Student: The target is Arabidopsis thaliana chloroplastic transcription termination factor MTEF1 (MTERF1): AGETSDTGILFREKLIYLQDLNVDPHKALRVNPSLRSAPISSVVSVETLLSSTGLSRPAVGRILDMFPDLLTSDPESEILPVLRFLSNEISISEQDIPKSISRCPRLLISSVDYQLRPALTFLKTLGFVGRDTITSRNTVLLVSNVERTLIPKIEYLEEGLGFTREEVAKMVVRSPALLTYSVDNNLVPKVEFFIEEMRGDVKELKRFPQYFSFSLERKIKPRHRLLKEHGILMPLSEMLKVSDGQFNHWLLELRLRSAERR

The starting antibody Fv, numbered sequentially along each chain, is: VH: QVQLVESGGGVVRPGRSLRLSCAASGFTFSNYAINWVRQAPGKGLEWVAIISYDGSNKYYRDSVKGRFTISRDDSKNTLYLQMNSLRTEDTAVYYCARHPYLWSGYKTYGMDVWGLGTTVTVSS VL: DIVMTQSPLSLSVTPGEPASISCRSSQSLLHSNGYNYLDWYLQKPGHSPQLLIYLGSNRASGVPDRFSGSGSGTEYTLKISRVEAEDVGVYYCMQALQTPFTFGQGTKLEIK

This is the structural model for those sequences.
């Protein structure tokens, strides 16, 4: 234990402030050691800017707990440009700004010049323009690296499935969530199962890209096994868009009709 | 230090014009929206106009709309109020006032820095 | 235009005693984001206004904790727990929800 000082008292006040905000001070100091020496006024100025967007104090606390590096960010040079980008370049309304941030807090730690604007520019080349532009609901696409993340997903849909760039662009504009799925952990296993086990036509994946949103182990495989056991063929949309209860009821009806025909 | 300093006030007759200036220092002027607020002698505060951080949005109280123009020159860190067709009821001390960390053109959570004011007297 | 009405318009207080100023708006200042867009300002004699409270209840930087704001919707209160000589001046509420921003008439606080 060292001697107590005004510096020690001010540090303790900062920890109390963080606790009142529901930010874990131990985690925050571990993730962001610079926080130890940062003036409390700098930390408060970050909260002030985030609150000015309309975020509730609990929401601000959750964001700062998730990304403690924000606690030592310069609001004017590091956070404000992101907020202005969302408002001016994405045209998100003032009412929707806090929703967009809450859906994707990583926006706040992203460079406008090196990440957000390049991602937006690339997405526009795919057709995210006009009525199909990026909205508050899909700003998560803006935090994805163009070369390491977005392009490989596009290339897999082109080369792995045999679709043209134009066809892939239309698919992702219609179903932007496709750009959020892992190639290796989602797209590939689901395509392999569809082609090899279900013996499906890849053109059906183009018509029903929502296939990739369903759990391979909890929904796709179990339902396929049941259909295969009873010799039933069903389009993906009919197979996957219904609840488990509706699926089992429908399957029972088909089995009864099949047994009667025998 | 963060500071706003108004100038350009004076005594004029009705129907004449004046241009007020507000010089900013100690902060990045282009990041902030700035207001004009006035106070007639012995009276309360009255909001006059606001200009957004990038100058793209301007709003006025109805009684000055069409007569007053708010503008900014970020290269000079200066806010302006062009006052035309002045009336006796425009007689007031005029303050410029800044919003903290404002990211939109007119929504505000307080005017945290005020100038000292400049006096405009409109009389015959 | 949103009309802001303060009461009382004048207040004379013994030092060390509490003071309370009310502000009523002609329509709700509660935004869908959950904040009340109501600010309080103090103008000391011979000085420019200074911000005391923003968004209904948040103290501005450097404002003593004896000042507190409360209220929601159309009714707001500024409280001073123990009035000091330096608190003399005119207090204004202002709505910041929509343009034109509008002030109350002001409440003059004096020391007995």
């Amino acid at each position: 234990a060292g001697e107590t000082s005004d510096t020690g008292i001010l540090f303790r006040e900062k920890l109390i402030y963080l606790q009142d905000l529901n930010v874990d001070p131990h985690k925050a100091l571990r993730v962001n050691p610079s926080l130890r020496s940062a003036p409390i006024s700098s930390v408060v100025s970050v909260e002030t800017l985030l609150s000015s967007t309309g975020l509730s104090r609990p929401a601000v606390g959750r964001i700062l707990d998730m990304f403690p590096d924000l606690l030592t960010s310069d609001p004017e040079s590091e956070i404000l440009p992101v907020l202005r980008f969302l408002s001016n370049e994405i045209s998100i309304s003032e009412q929707d700004i806090p929703k967009s941030i809450s859906r994707c807090p990583r926006l706040l730690i992203s460079s406008v010049d090196y990440q957000l604007r390049p991602a937006l520019t690339f997405l526009k080349t795919l057709g995210f323009v006009g009525r199909d532009t990026i909205t508050s609901r899909n700003t998560v696409l803006l935090v994805s690296n163009v070369e390491r993340t977005l392009i490989p997903k596009i290339e897999y849909l082109e080369e792995g499935l045999g679709f043209t760039r134009e066809e892939v662009a239309k698919m992702v504009v219609r179903s932007p969530a496709l750009l959020t799925y892992s190639v290796d952990n989602n797209l590939v296993p689901k395509v392999e199962f569809f082609i090899e086990e279900m013996r499906g036509d890849v053109k059906e994946l183009k018509r029903f890209p929502q296939y990739f949103s369903f759990s391979l182990e909890r929904k796709i495989k179990p339902r396929h096994r049941l259909l295969k056991e009873h010799g039933i063929l069903m389009p993906l949309s009919e197979m996957l868009k219904v609840s488990d209860g509706q699926f089992n009821h429908w399957l029972l009806e088909l089995r009864l009709r099949s047994a009667e025909r025998r | 230090q963060v500071q706003l300093v108004e100038s350009g006030g004076g005594v004029v007759r009705p129907g004449r014009s004046l241009r007020l200036s507000c010089a900013a220092s100690g902060f990045t002027f282009s990041n902030y929206a700035i207001n004009w607020v006035r106070q007639a002698p012995g009276k309360g505060l009255e909001w006059v106009a606001i200009i957004s951080y990038d100058g793209s949005n301007k709003y006025y109280r109805d009684s000055v709309k069409g007569r007053f123009t708010i503008s900014r020159d970020d290269s000079k860190n200066t806010l302006y109020l062009q006052m035309n067709s002045l009336r006796t009821e425009d007689t007031a001390v005029y303050y410029c006032a800044r919003h903290p960390y404002l990211w939109s053109g007119y929504k505000t959570y307080g005017m945290d820095v005020w100038g000292l004011g400049t006096t405009v007297t409109v009389s015959s | 235009d949103i009309v802001m009405t303060q009461s009382p318009l004048s207040l004379s207080v013994t030092p060390g005693e509490p003071a309370s100023i009310s502000c009523r708006s002609s329509q709700s200042l509660l935004h869908s984001n959950g904040y009340n867009y109501l600010d309080w300002y103090l103008q000391k004699p011979g000085h420019s206004p200074q911000l005391l409270i923003y968004l209904g209840s948040n103290r501005a930087s450097g404002v003593p904790d004896r000042f507190s704001g409360s209220g929601s919707g159309t009714e707001y209160t500024l409280k001073i727990s123990r009035v000091e000589a330096e608190d003399v001046g005119v207090y204004y509420c202002m709505q910041a929800l929509q343009t034109p921003f509008t002030f109350g008439q002001g409440t003059k606080l004096e020391i007995k």

Tutor: All structures and effects here are computed predictions, with no binding measurements behind them.

Student: What does heavy-chain L102W+W103M+S104H with light-chain N33Q do?

Tutor: Predicted binding stays equally poor. Neither this variant nor the start settles into a reliable position on the target, so the start remains the baseline.

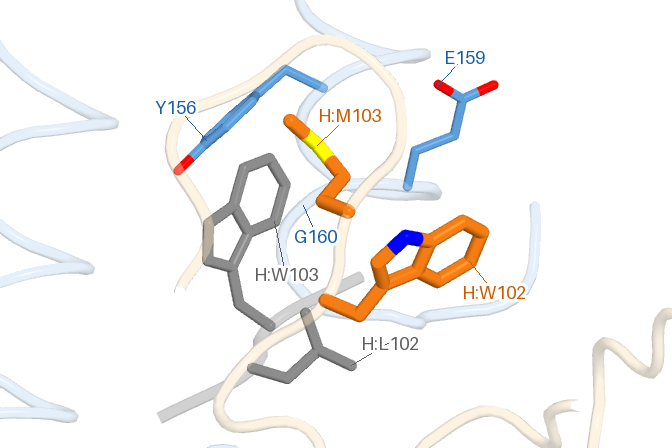
Heavy-chain W103M+L102W, old binder overlaid on the new pose, with old side chains gray, new ones orange and target Y156, E159 and G160 blue. Here and below, any dashes link polar atoms that lie close in one sampled model; the text counts only contacts that most of the models share.

Student: And heavy-chain Y32N+Y106R with light-chain S32L+Y35Q?

Tutor: Again, predicted binding is unchanged. There is still no trustworthy placement from which to read contacts.

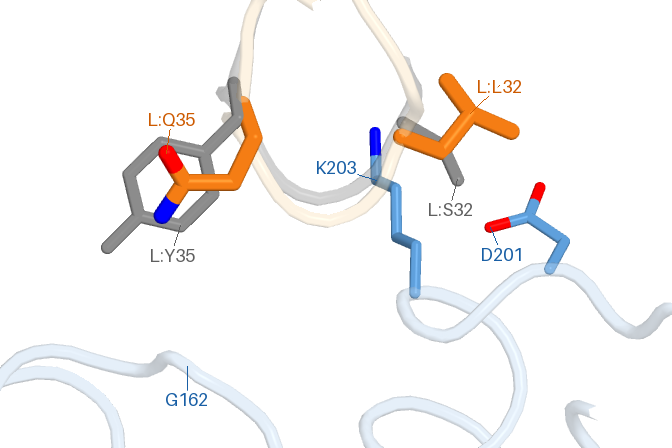
Light-chain Y35Q+S32L, old binder overlaid on the new pose, with target G162, D201 and K203.

Student: What about heavy-chain N31S+A33G+P100R+L102F with light-chain N58Y?

Tutor: This is predicted to improve binding and becomes the baseline. A defined interface appears: heavy-chain S31 rests against target L80 and hydrogen-bonds to target R84, while heavy-chain R100 bonds to target S45. Light-chain Y58 lies against target V44 and E47 and hydrogen-bonds to E47 and R57, plausibly because tyrosine offers both a broad ring and a hydroxyl that donates and accepts. Heavy-chain G33 and F102 make no consistent contact. No single mutation can take the credit.

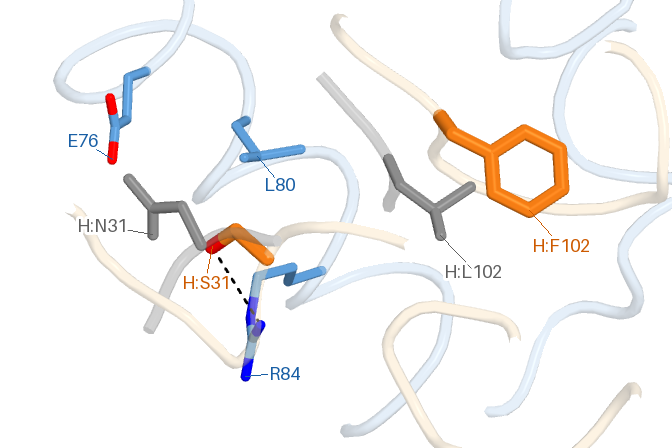
Heavy-chain N31S+L102F with target E76, L80 and R84.

Student: How does heavy-chain Y109F fare?

Tutor: It is predicted to impair binding. The tyrosine, in CDR-H3, sits against target T48, S51 and S52 and hydrogen-bonds to the S51 backbone. With phenylalanine, the antibody's placement becomes uncertain. Only the hydroxyl is removed, suggesting that it helps seat the ring on this polar stretch of helix.

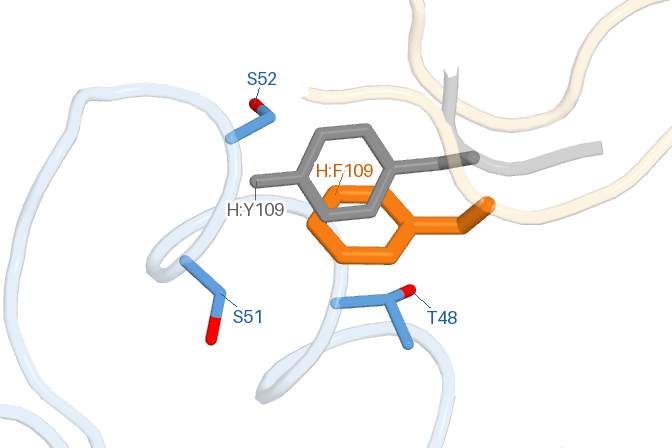
Heavy-chain Y109F with target T48, S51 and S52.

Student: And light-chain L55W?

Tutor: The prediction is impaired binding. This CDR-L2 leucine has no stable contact, and with tryptophan no reliable pose emerges. Lost leucine contacts cannot explain that.

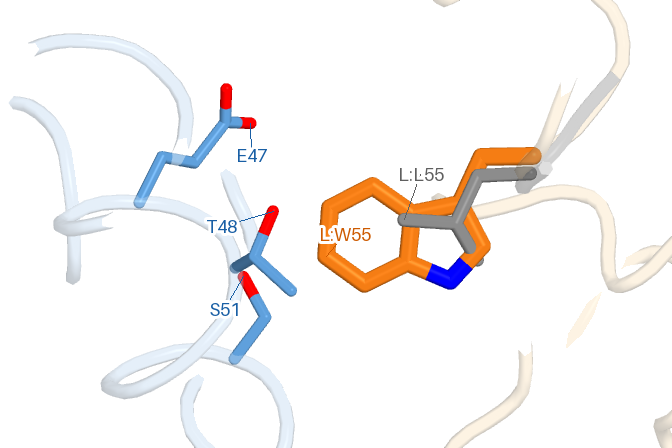
Light-chain L55W with target E47, T48 and S51.

Student: What happens with heavy-chain Y53W+Y101W?

Tutor: The pair is predicted to impair binding. In the baseline, heavy-chain Y53 hydrogen-bonds to target S87, while heavy-chain Y101 nestles against target S45, T48, L49 and P75 and bonds through its backbone to S52. The variant has no dependable placement. Larger rings lacking hydroxyls may fit poorly in this background, but either mutation could be responsible.

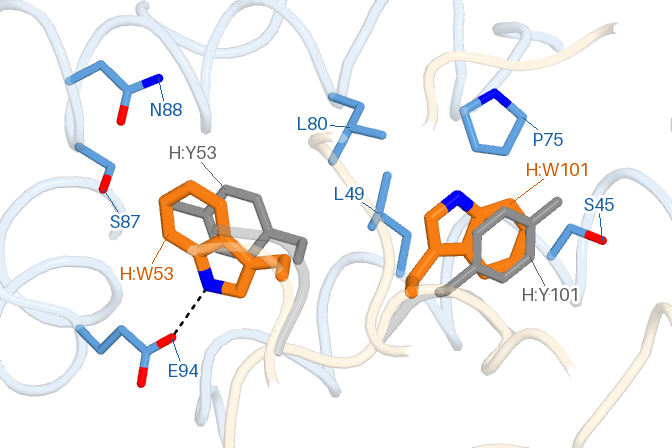
Heavy-chain Y101W+Y53W with target S45, L49, P75 and S87.

Student: And heavy-chain S31N+F102I with light-chain L55W?

Tutor: These are also predicted to impair binding, so the baseline stands. Of the replaced residues, only heavy-chain S31 consistently touches the target, at L80 and R84. Afterwards the pose is too uncertain to reveal a cause.

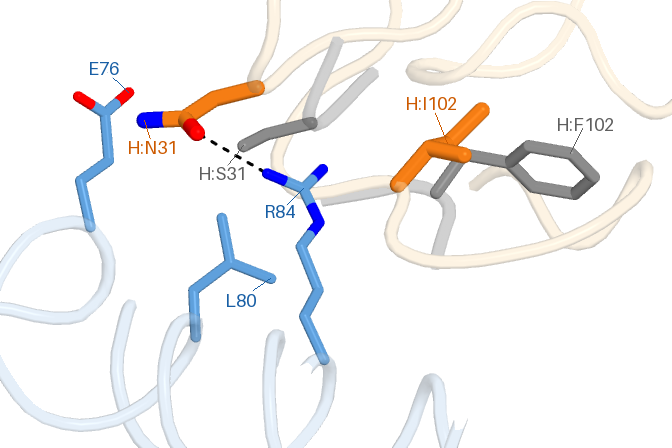
Heavy-chain S31N+F102I with target E76, L80 and R84.

Student: What about heavy-chain S31N+Y53W+K107R with light-chain L55W?

Tutor: This combination is predicted to improve binding, and all four mutations enter the baseline. Heavy-chain N31 keeps serine's contacts with target L80 and R84. Heavy-chain W53 trades the bond to target S87 for packing against R84, whose long side chain can suit a flat ring. Previously without steady contacts, heavy-chain position 107 now grazes target G54, and light-chain position 55 covers target T48 and S51.

Three of these mutations appear in earlier impaired variants, so their effects seem to depend on context. Heavy-chain K107R is the newcomer, but is not tested alone.

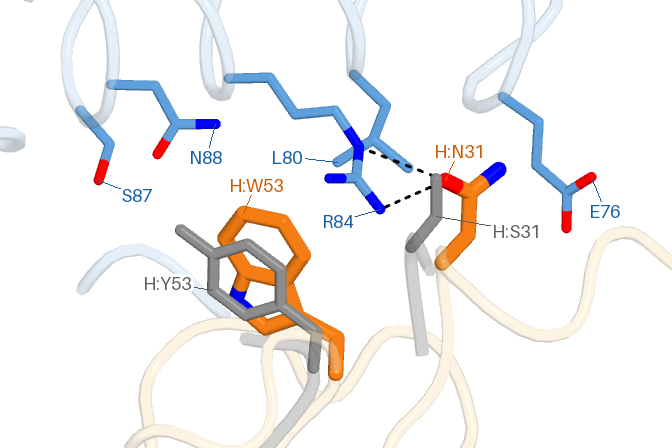
Heavy-chain Y53W+S31N with target L80, R84 and S87.

Student: How about heavy-chain S56G+Y101W+S104T?

Tutor: Predicted binding is about the same, and the baseline stays. Heavy-chain W101 keeps tyrosine's packing against target T48 and L49, adds P75 and E76, and hydrogen-bonds to T48 instead of S52. Heavy-chain T104 bonds to target E94, which serine only brushes, while heavy-chain position 56 stays out of contact. Heavy-chain W53 loses target R84, however, so gains and losses may cancel.

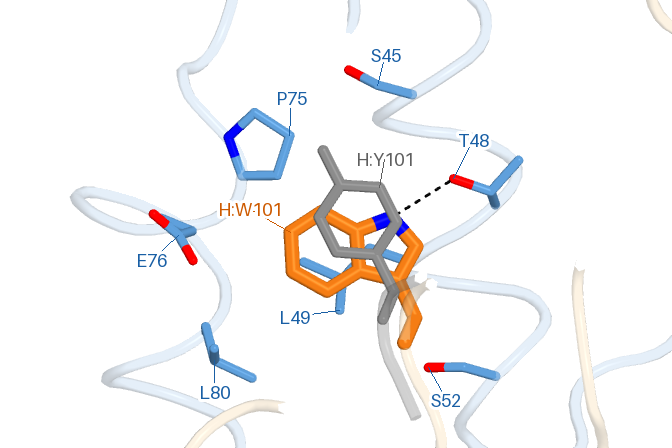
Heavy-chain Y101W with target T48, L49, S52, P75 and E76.

Student: What does light-chain N33Q do alone?

Tutor: It is predicted to improve binding and is carried forward. The CDR-L1 asparagine already touches target S56 and forms a backbone-to-backbone hydrogen bond with R57. Glutamine keeps both, adds packing against target G54, and hydrogen-bonds to the backbones of target S51 and L55. Its extra methylene probably lets the amide reach backbone groups where the helix gives way to a loop.

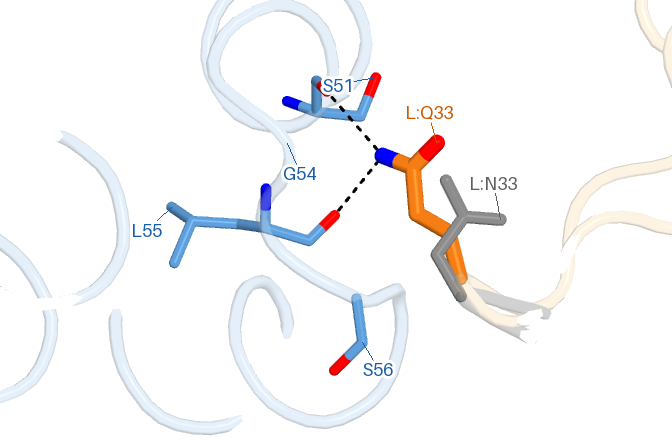
Light-chain N33Q with target S51, G54, L55 and S56.

Student: And heavy-chain D54N with light-chain Q33N?

Tutor: Together they are predicted to impair binding. Light-chain N33 loses the bonds to target S51 and L55 and the contact with G54. Heavy-chain position 54 goes from no stable contact to skimming target E94. Other contacts shift too, but the shorter amide is the likely cause.

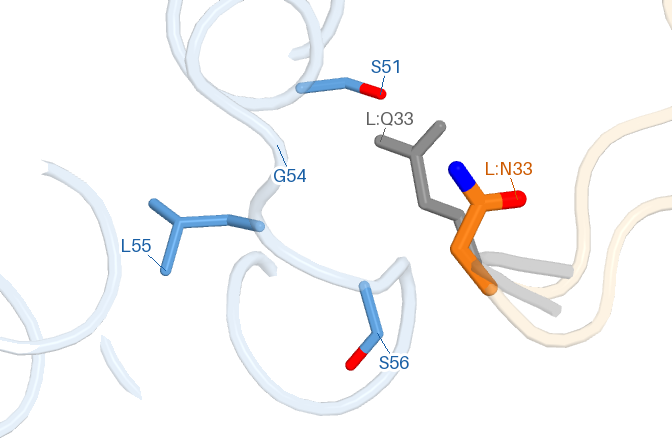
Light-chain Q33N with target S51, G54, L55 and S56.

Student: What comes of heavy-chain W103F+G110A?

Tutor: Little changes in predicted binding, so neither is kept. Heavy-chain W103 hydrogen-bonds to target S52 and leans on S52 and L83. Phenylalanine cannot form that bond but contacts target L49, T53, L80 and L83, so hydrophobic packing may compensate. Heavy-chain position 110 makes no lasting contact either way.

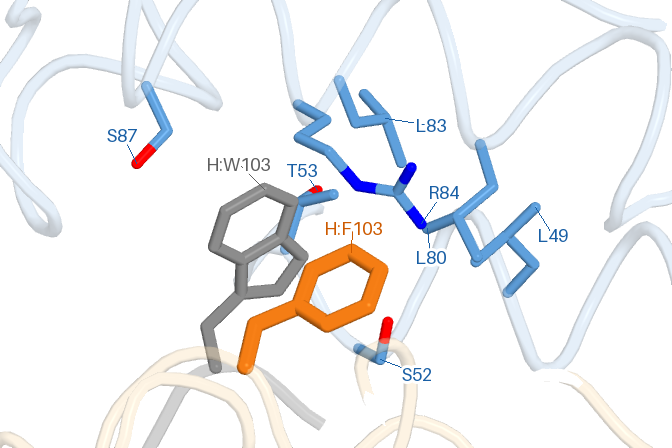
Heavy-chain W103F with target L49, S52, T53, L80 and L83.

Student: And heavy-chain Y109F with light-chain H31Y+Q33N?

Tutor: This variant is predicted to impair binding severely. Heavy-chain F109 keeps target S52 but loses T48, and light-chain N33 retains only its backbone bond to target R57. Light-chain position 31 has no steady contact before or after. Weakening two neighbouring contact points may compound the damage, though light-chain H31Y could also contribute.

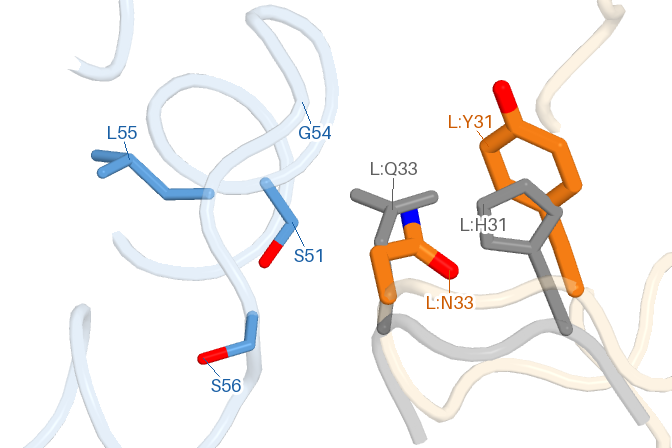
Light-chain Q33N+H31Y with target S51, G54, L55 and S56.

Student: What about heavy-chain Y106G with light-chain Q33N?

Tutor: A large impairment of binding is predicted. Light-chain N33 again lacks the bonds to target S51 and L55, and heavy-chain W103 loses its bond to target S52. Heavy-chain Y106 has no consistent contact, and glycine merely grazes target E94. New contacts elsewhere, including a salt bridge from light-chain R59 to target E13, do not compensate. Glycine might loosen CDR-H3, but its effect is not isolated.

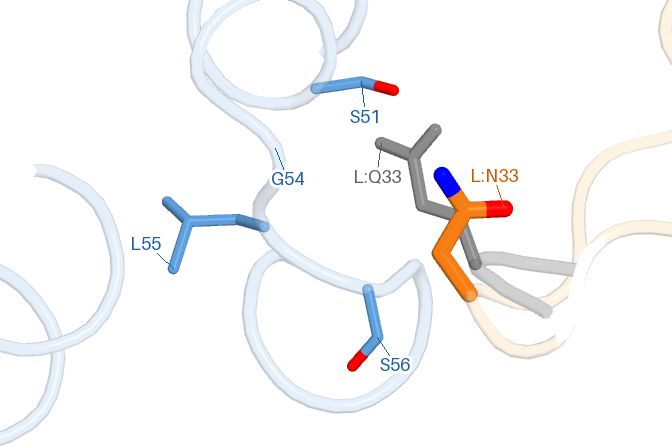
Light-chain Q33N with target S51, G54, L55 and S56.

Student: Which design is best overall?

Tutor: The one carrying heavy-chain A33G+Y53W+P100R+L102F+K107R and light-chain N33Q+L55W+N58Y: VH: QVQLVESGGGVVRPGRSLRLSCAASGFTFSNYGINWVRQAPGKGLEWVAIISWDGSNKYYRDSVKGRFTISRDDSKNTLYLQMNSLRTEDTAVYYCARHRYFWSGYRTYGMDVWGLGTTVTVSS VL: DIVMTQSPLSLSVTPGEPASISCRSSQSLLHSQGYNYLDWYLQKPGHSPQLLIYWGSYRASGVPDRFSGSGSGTEYTLKISRVEAEDVGVYYCMQALQTPFTFGQGTKLEIK

It is predicted to improve binding greatly over the start, with moderate confidence in the interface.

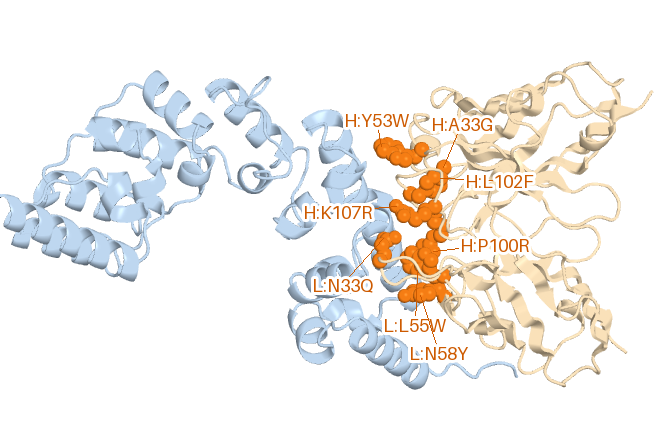
The final complex, with the target pale blue, the antibody pale orange and side chains that differ from the start as orange spheres.

Student: What does this target want from a binder?

Tutor: The predictions favor aromatic side chains along its helices, supported by hydrogen bonds. Light-chain Y35 and Y58 engage target E47 and R57. Light-chain W55 and heavy-chain Y109 cover the target's T48, S51 and S52 patch, while heavy-chain Y101 and W103 reach target L49 and L83. Heavy-chain S30, N31 and W53 gather around target R84, and heavy-chain Y32 bonds to target E76.

The clearest preferences are glutamine at light-chain 33, long enough to reach the target's loop backbone, and tyrosine at heavy-chain 109. Heavy-chain 101 and 103 appear to tolerate other aromatics in some combinations. The predictions argue against shortening that glutamine, removing that tyrosine's hydroxyl and, less certainly, placing glycine at heavy-chain 106. Tryptophans at heavy-chain 53 and light-chain 55 are favored only within one combination, so they should be judged with their accompanying mutations.